# Mutations in a minibinder against an Actinospica anti-sigma factor

The binder covers a largely helical surface of an anti-sigma factor from Actinospica, where nonpolar side chains lie among acidic and basic ones.

Target sequence: MAELIVLADKDYLALARTSAMQVATLLDLPLPEVADLRLAVDEACTSFLVAAPGRRIEPAEVTGAKLRLCYDRYPDRLEVVVRSEAPPMWPAQYEIGWEVLRAAVGQVRADVVDGIGILTLVMPLPN

Starting binder, 86 residues: ETENYTAFLKDIGVKLDIIYDKDTHTFYIYIDGNYDEPIPVPLDPQFTPDDFVRLLENRKFDTKERARQHLRDLGKLMARYLERQQ

In silico complex, binder last:
């Protein structure tokens, strides 16, 4: 239903947060769930921006790395898929962020395909 | 029993004072020295104060008020989540 592509840089997290709030508003979610989705999208994007201990992440202006957010509405759920180049040891390098994700959404999956991290968030919707 | 830490939201020049209560595993956040309005964020005992500081410093917020609201929302979320775990 909607897609956002931005540089993989902290400067663009505000746009990701705004996209989450707008999608939640379009779905008429209650304010607590709007906040939960915003927190989840923020953490999901941030997971790609956090360096493993002892490592550095090069600026996105140098690497060209992007965050790609895809929102898909289904009758019983919203699916949010965030894709970016996976940092070393992703997603394990940022365990506290994973706790926030598990708290915020019903289901979280992480996969790595050809160096691309794919983070899927599933938020249940009332029928 | 408490431990004190400081974090900075450097992009907006905001100081966070953090008091970690070991007995409740709760971080109390005070924005720019406003000790009248603590923001409680409970977390799983496995996470350390360094983990929490890392969570805060990996963010960028446009304003102090947006940072404050984020932290309030985070604290509320984590409180709900941890209660369900018990």
């Amino acid at each position: 239903m909607a897609e956002l592509i931005v540089l993989a840089d902290k400067d663009y997290l505000a746009l990701a947060r705004t996209s989450a709030m707008q999608v939640a508003t379009l779905l008429d979610l209650p304010l607590p769930e709007v906040a939960d989705l915003r927190l989840a999208v923020d953490e999901a994007c941030t997971s790609f921006l956090v360096a493993a201990p002892g490592r550095r992440i090069e600026p996105a202006e140098v690497t060209g790395a992007k965050l790609r957010l895809c929102y898909d509405r289904y009758p019983d759920r919203l699916e949010v898929v965030v894709r970016s180049e996976a940092p070393p040891m992703w997603p394990a390098q940022y365990e506290i962020g994973w706790e926030v994700l598990r708290a915020a959404v019903g289901q979280v999956r992480a996969d790595v395909v050809d160096g691309i991290g794919i983070l899927t968030l599933v938020m249940p919707l009332p029928n | 029993e408490t431990e004190n830490y400081t974090a900075f939201l450097k992009d907006i020049g905001v100081k966070l004072d953090i008091i970690y209560d070991k007995d409740t595993h709760t971080f109390y956040i005070y924005i720019d020295g406003n000790y009248d309005e603590p923001i409680p964020v409970p977390l799983d005992p496995q996470f350390t104060p360094d983990d929490f500081v890392r969570l805060l410093e990996n963010r960028k917020f446009d304003t102090k008020e947006r940072a404050r609201q984020h932290l309030r929302d985070l604290g509320k979320l984590m409180a709900r989540y941890l209660e369900r775990q018990q």

Structures and outcomes alike come from computation, not laboratory measurement. Each mutant is made from, and compared with, the best binder so far, called the working design. Mutations are always in the binder, and target residues are identified as such.

## K60→H

Loop residue K60 lies against target K10, forms a salt bridge with target D11 and makes a backbone hydrogen bond to target R17. Histidine here is computed to be highly unfavorable. The mutant has no reliable pose, so the loss of the charge pair is only a possible cause.

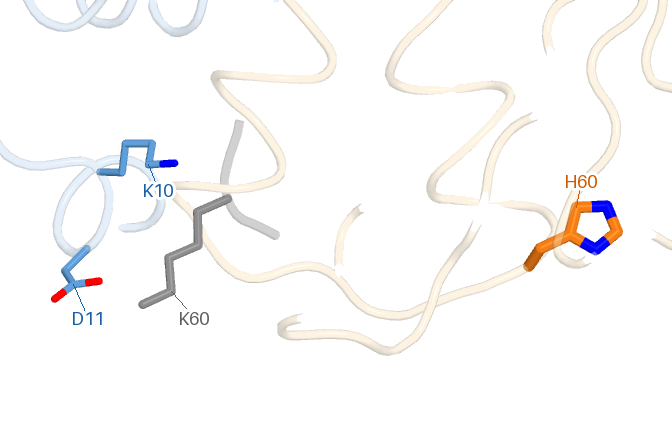
K60→H overlaid on the earlier pose near target K10 and D11, with the old side chain gray, the new one orange and target residues blue. The close-ups each come from a single predicted structure, whose polar contacts are dashed; the text goes by what most predictions agree on, which may be fewer bonds.

## D44→P and K60→H

The same histidine now accompanies proline at loop position 44, where aspartate sits near the like charge of target E99. The modelled interaction gets stronger, and this mutant becomes the working design. P44 rests on target E99, while H60 touches target K10 and L13 and keeps the backbone bond. Since histidine alone is unfavorable, the benefit appears to come from proline, plausibly by removing repulsion.

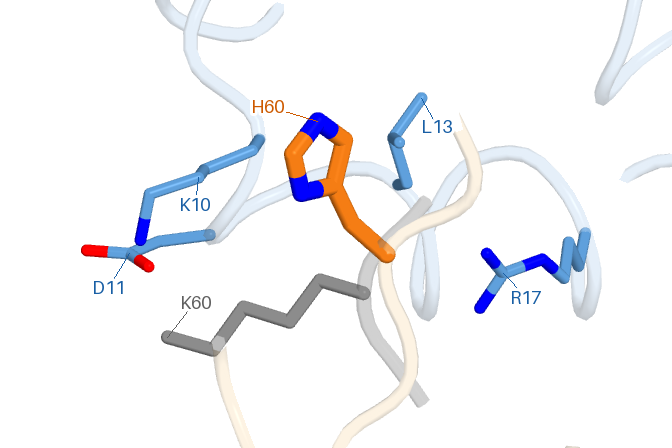
K60→H with target K10, D11, L13 and R17.

## L77→Y

L77, in the second helix, nestles among target L39, A103 and A104. With tyrosine, the modelled interaction gets much weaker. No dependable pose emerges, perhaps because this nonpolar patch cannot accommodate a large ring with a hydroxyl group.

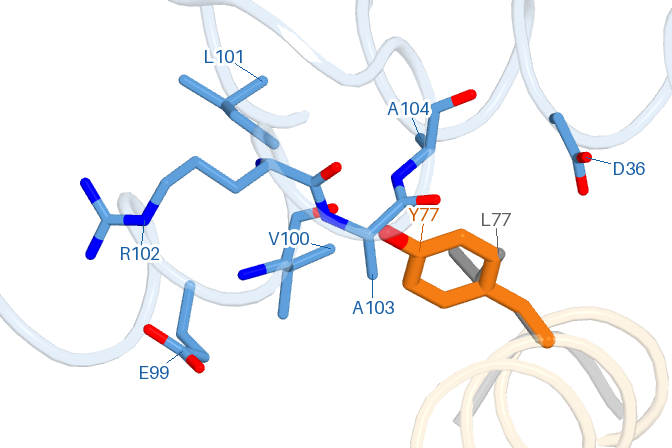
L77→Y overlaid on the earlier pose, near target D36, V100, A103 and A104.

## F47→E

Loop residue F47 covers target E95, I96 and E99. Glutamate is computed to be unfavorable. It still reaches target I96 but brings negative charge near target E99, probably trading aromatic packing for repulsion.

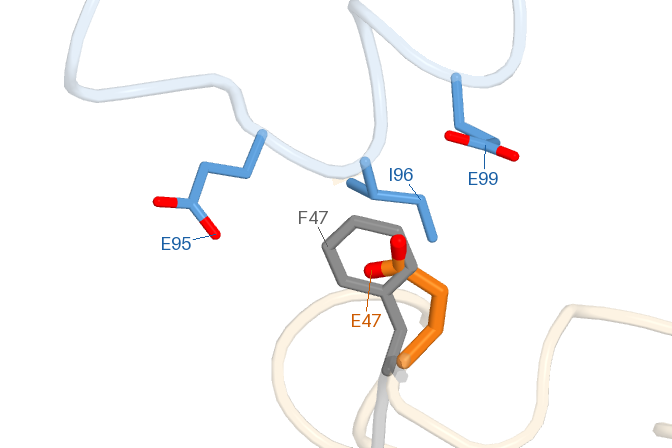
F47→E with target E95, I96 and E99.

## D11→E and P44→I

In the binder's loops, D11 forms a salt bridge with target K10, and P44 touches target E99. Mutating both makes the modelled interaction much weaker. The new residues keep these partners, but binder H60, F61 and H70 lose contact with target L13, R17 and D42, respectively. The loops may shift, though neither mutation can be singled out.

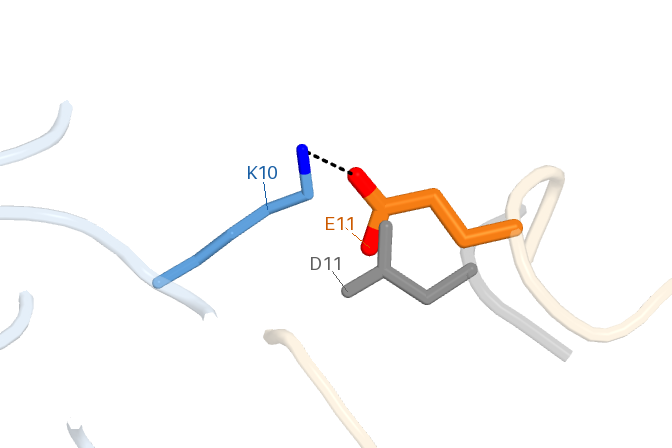
Binder D11→E beside target K10.

## R66→K

R66, in the second helix, only grazes target A14. Lysine is computed to be unfavorable. It finds no stable partner, and binder F61 loses its packing against target R17, so arginine may help indirectly by supporting the nearby loop.

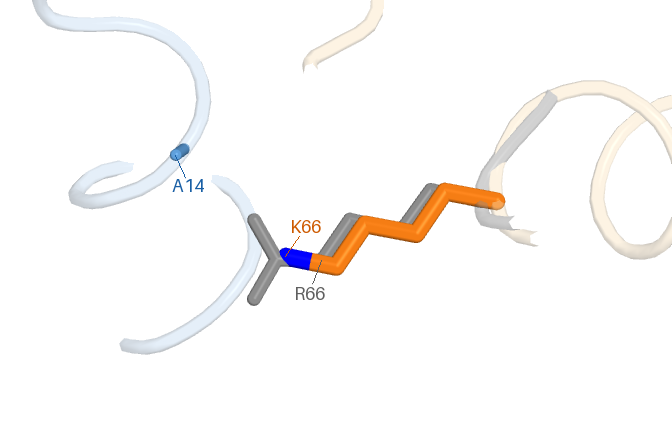
R66→K beside target A14.

## H60→Y

H60 contacts target K10 and L13, with a backbone bond to target R17. Tyrosine leaves the modelled interaction essentially unchanged and is not retained. Of these contacts it loses only target L13, which suggests that this packing is dispensable.

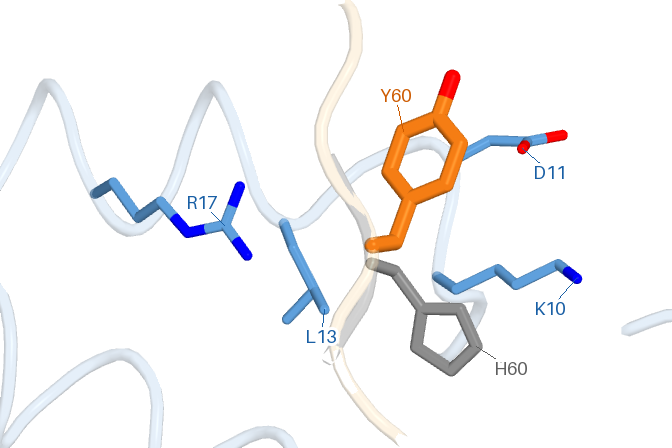
H60→Y with target K10, D11, L13 and R17.

## R66→K and Y81→W

Along the second helix, R66 brushes target A14, while Y81 lies against target E99 and A103 and hydrogen-bonds to the glutamate. The pair of mutations is computed to be highly unfavorable. K66 has no lasting contact, and W81 keeps only target A103. The penalty exceeds that of R66→K alone, implying a cost from tryptophan, which lacks tyrosine's hydroxyl.

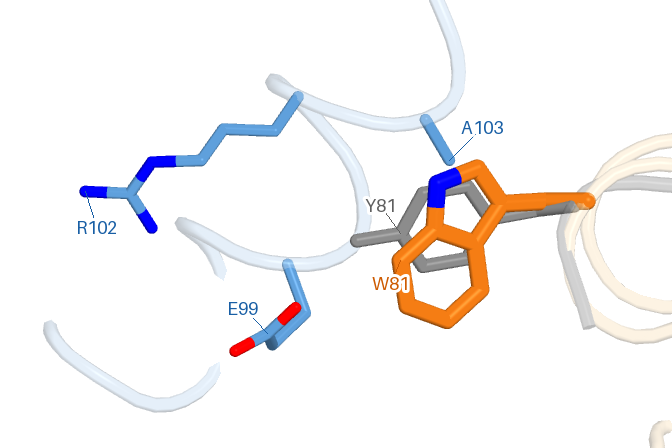
Y81→W with target E99, R102 and A103.

## H60→L and R80→H

H60 sits against target K10 and L13, and R80, in the second helix, forms a salt bridge with target D36. In this mutant the modelled interaction gets far weaker. L60 keeps target K10 and the backbone bond, whereas H80 has no consistent partner. The missing salt bridge is a likely cause, although neither mutation is tested alone.

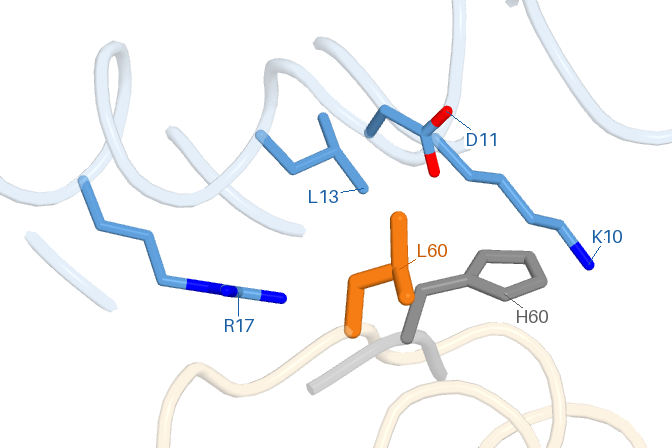
H60→L with target K10, D11, L13 and R17.

## D51→I

D51, in the first helix, makes marginal contact with target I96. Isoleucine is computed to be strongly unfavorable. It does pack against that residue, but binder F47, F61 and H70 lose contact with target E95, R17 and D42. A local nonpolar gain seems to disturb the wider fit.

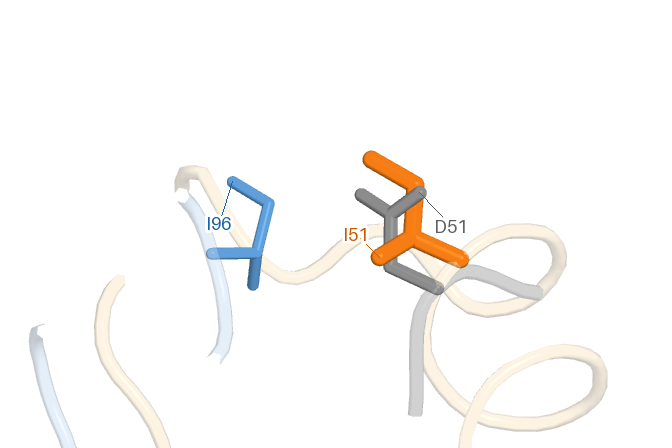
D51→I beside target I96.

## L77→H

Histidine replaces the leucine that meets target L39, A103 and A104. The modelled interaction becomes much weaker, and the binder cannot be placed with confidence. As with tyrosine, a ring bearing polar atoms probably suits this patch poorly.

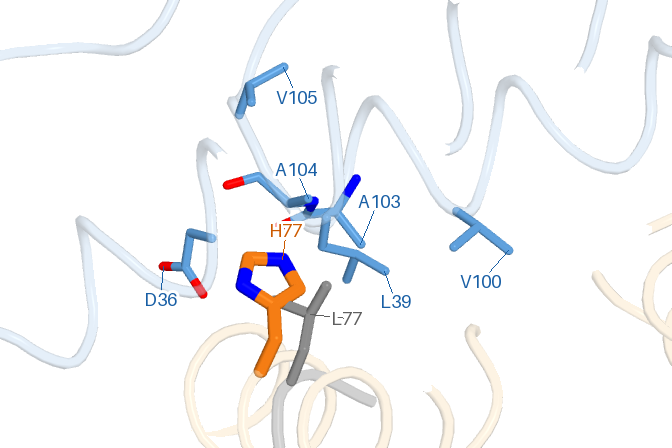
L77→H overlaid on the earlier pose, near target D36, L39, A103 and A104.

## F52→W

F52, in the first helix, leans on target I96. Tryptophan is computed to be about neutral and is not carried forward. The larger ring reaches target V100 as well, but the extra contact apparently brings no net benefit.

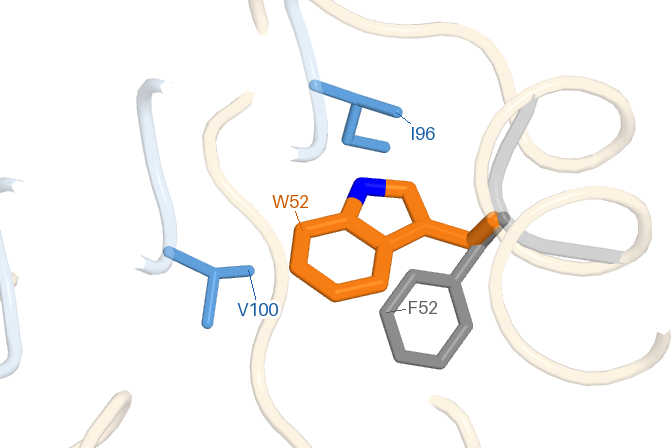
F52→W with target I96 and V100.

## T2→Y

T2, in the first strand, has no persistent contact with the target. With tyrosine the modelled interaction gets stronger, and Y2 joins P44 and H60 in the working design. Y2 also lacks a target partner, although binder L55 now reaches target V100. The contacts offer no direct explanation.

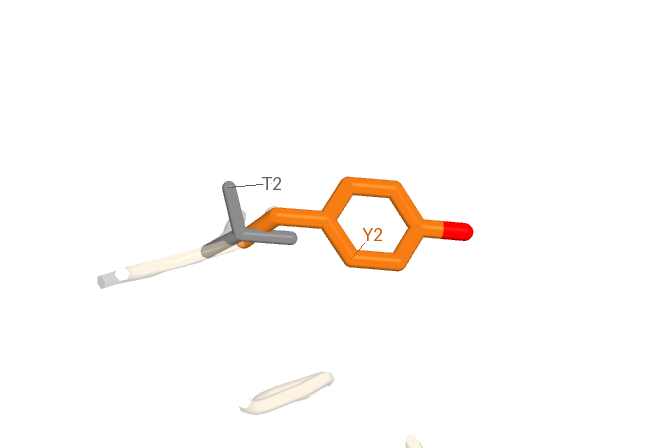
T2→Y, with no target residue near enough to draw.

## Q69→R and M78→L

From the second helix, Q69 and M78 lightly touch target R38 and A103, respectively. Together the mutations are computed to be highly unfavorable. L78 remains a marginal contact, R69 puts positive charge near target R38, and packing elsewhere on target D42, I96 and V100 is reduced. Repulsion is plausible, but the two effects are not separated.

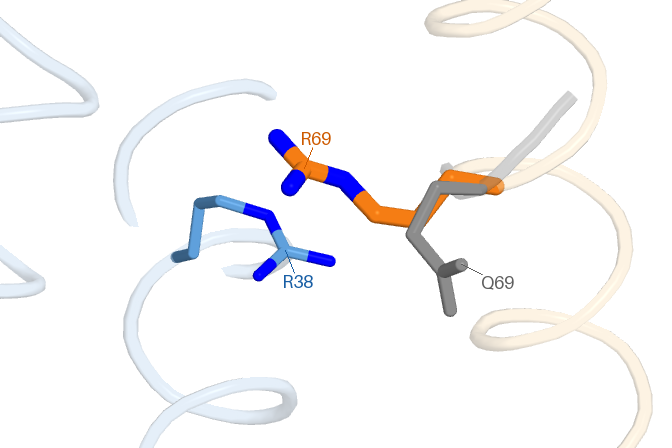
Q69→R beside target R38.

## F47→E and N58→T

F47 spans target E95, I96 and E99, while N58, in the first helix, touches target V50 and hydrogen-bonds to target Y94. The modelled interaction weakens greatly on mutating both. E47 retains only target I96, and T58 only target V50. The lost hydrogen bond may compound the cost of F47→E, though that was assessed alone in an earlier working design.

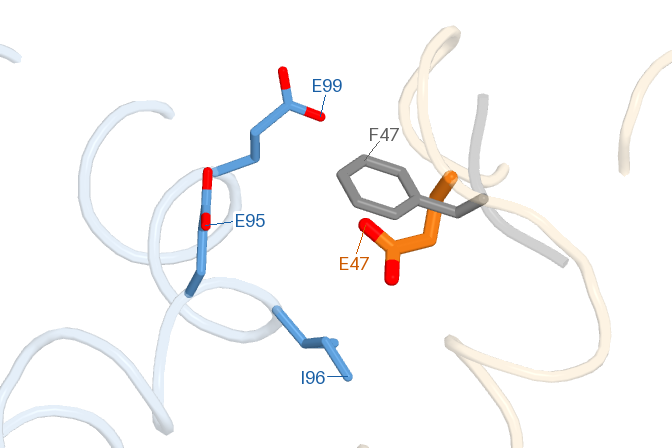
F47→E near target E95, I96 and E99.

## D11→L and F61→Y

Binder D11 pairs with target K10, and loop residue F61 rests on target R17. This combination is computed to be unfavorable. Uncharged L11 loses the salt bridge, and Y61 scarcely reaches the arginine. Either loss could account for the result.

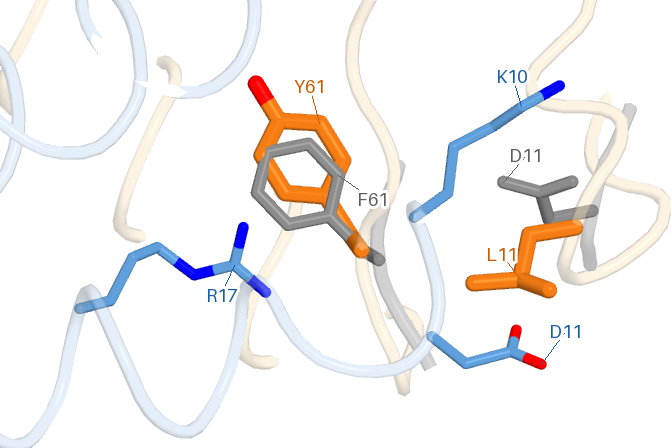
Binder F61→Y and D11→L with target K10, D11 and R17.

## L55→I and F61→D

L55, in the first helix, contacts target I96 and V100, and F61 lies against target R17. With both replaced, the modelled interaction gets much weaker. I55 loses target V100, D61 hardly touches the arginine, and binder R59 now sits near that like charge. An opposite charge seems not to replace aromatic packing here, although the altered branching at position 55 may also contribute.

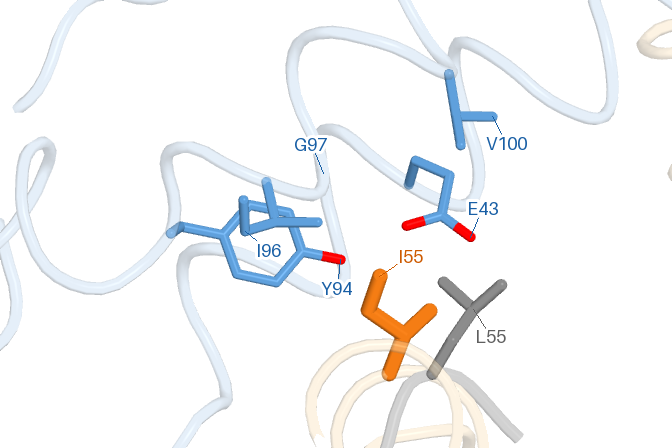
L55→I with target E43, Y94, I96, G97 and V100.

## The design with T2→Y, D44→P and K60→H

The best design carries these three mutations, and its modelled interaction is much stronger than that of the starting binder.

Final sequence: EYENYTAFLKDIGVKLDIIYDKDTHTFYIYIDGNYDEPIPVPLPPQFTPDDFVRLLENRHFDTKERARQHLRDLGKLMARYLERQQ

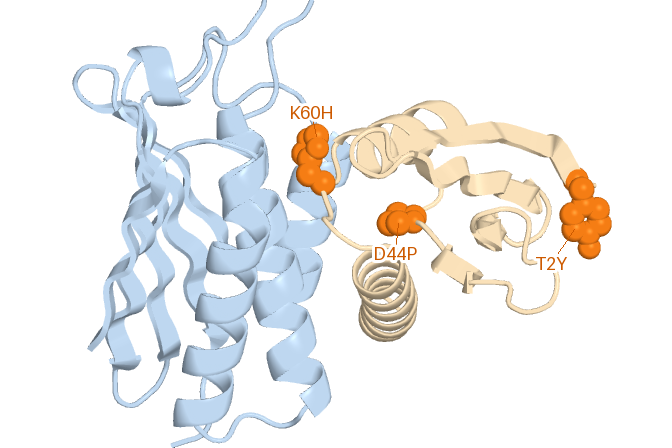
The whole final complex, with the target pale blue, the binder pale orange and side chains that differ from the start as orange spheres.

The predictions favor nonpolar packing on the target's helices: leucine at binder position 77 against target L39, A103 and A104, phenylalanine at 47 over target I96, and probably leucine at 55 against target I96 and V100. Beside target E99, they favor uncharged proline at 44 and a hydrogen-bonding tyrosine at 81. With that proline present, position 60 accepts histidine or tyrosine. Binder Y2, D51 and R66 are preferred to the alternatives tried, apparently for indirect reasons.

Around this core, the favored design pairs binder D11 with target K10, R59 with target D42 and E43, D73 with target R38, and R80 with target D36. Binder N58 hydrogen-bonds to target Y94, and F61 lays its ring against target R17. None of these positions is tested alone, so their individual value is less certain.

The predictions argue against acidic residues near target E99, polar rings at binder position 77 and, more tentatively, positive charge near target R38. Added nonpolar contact is not enough in itself, particularly when packing elsewhere is lost.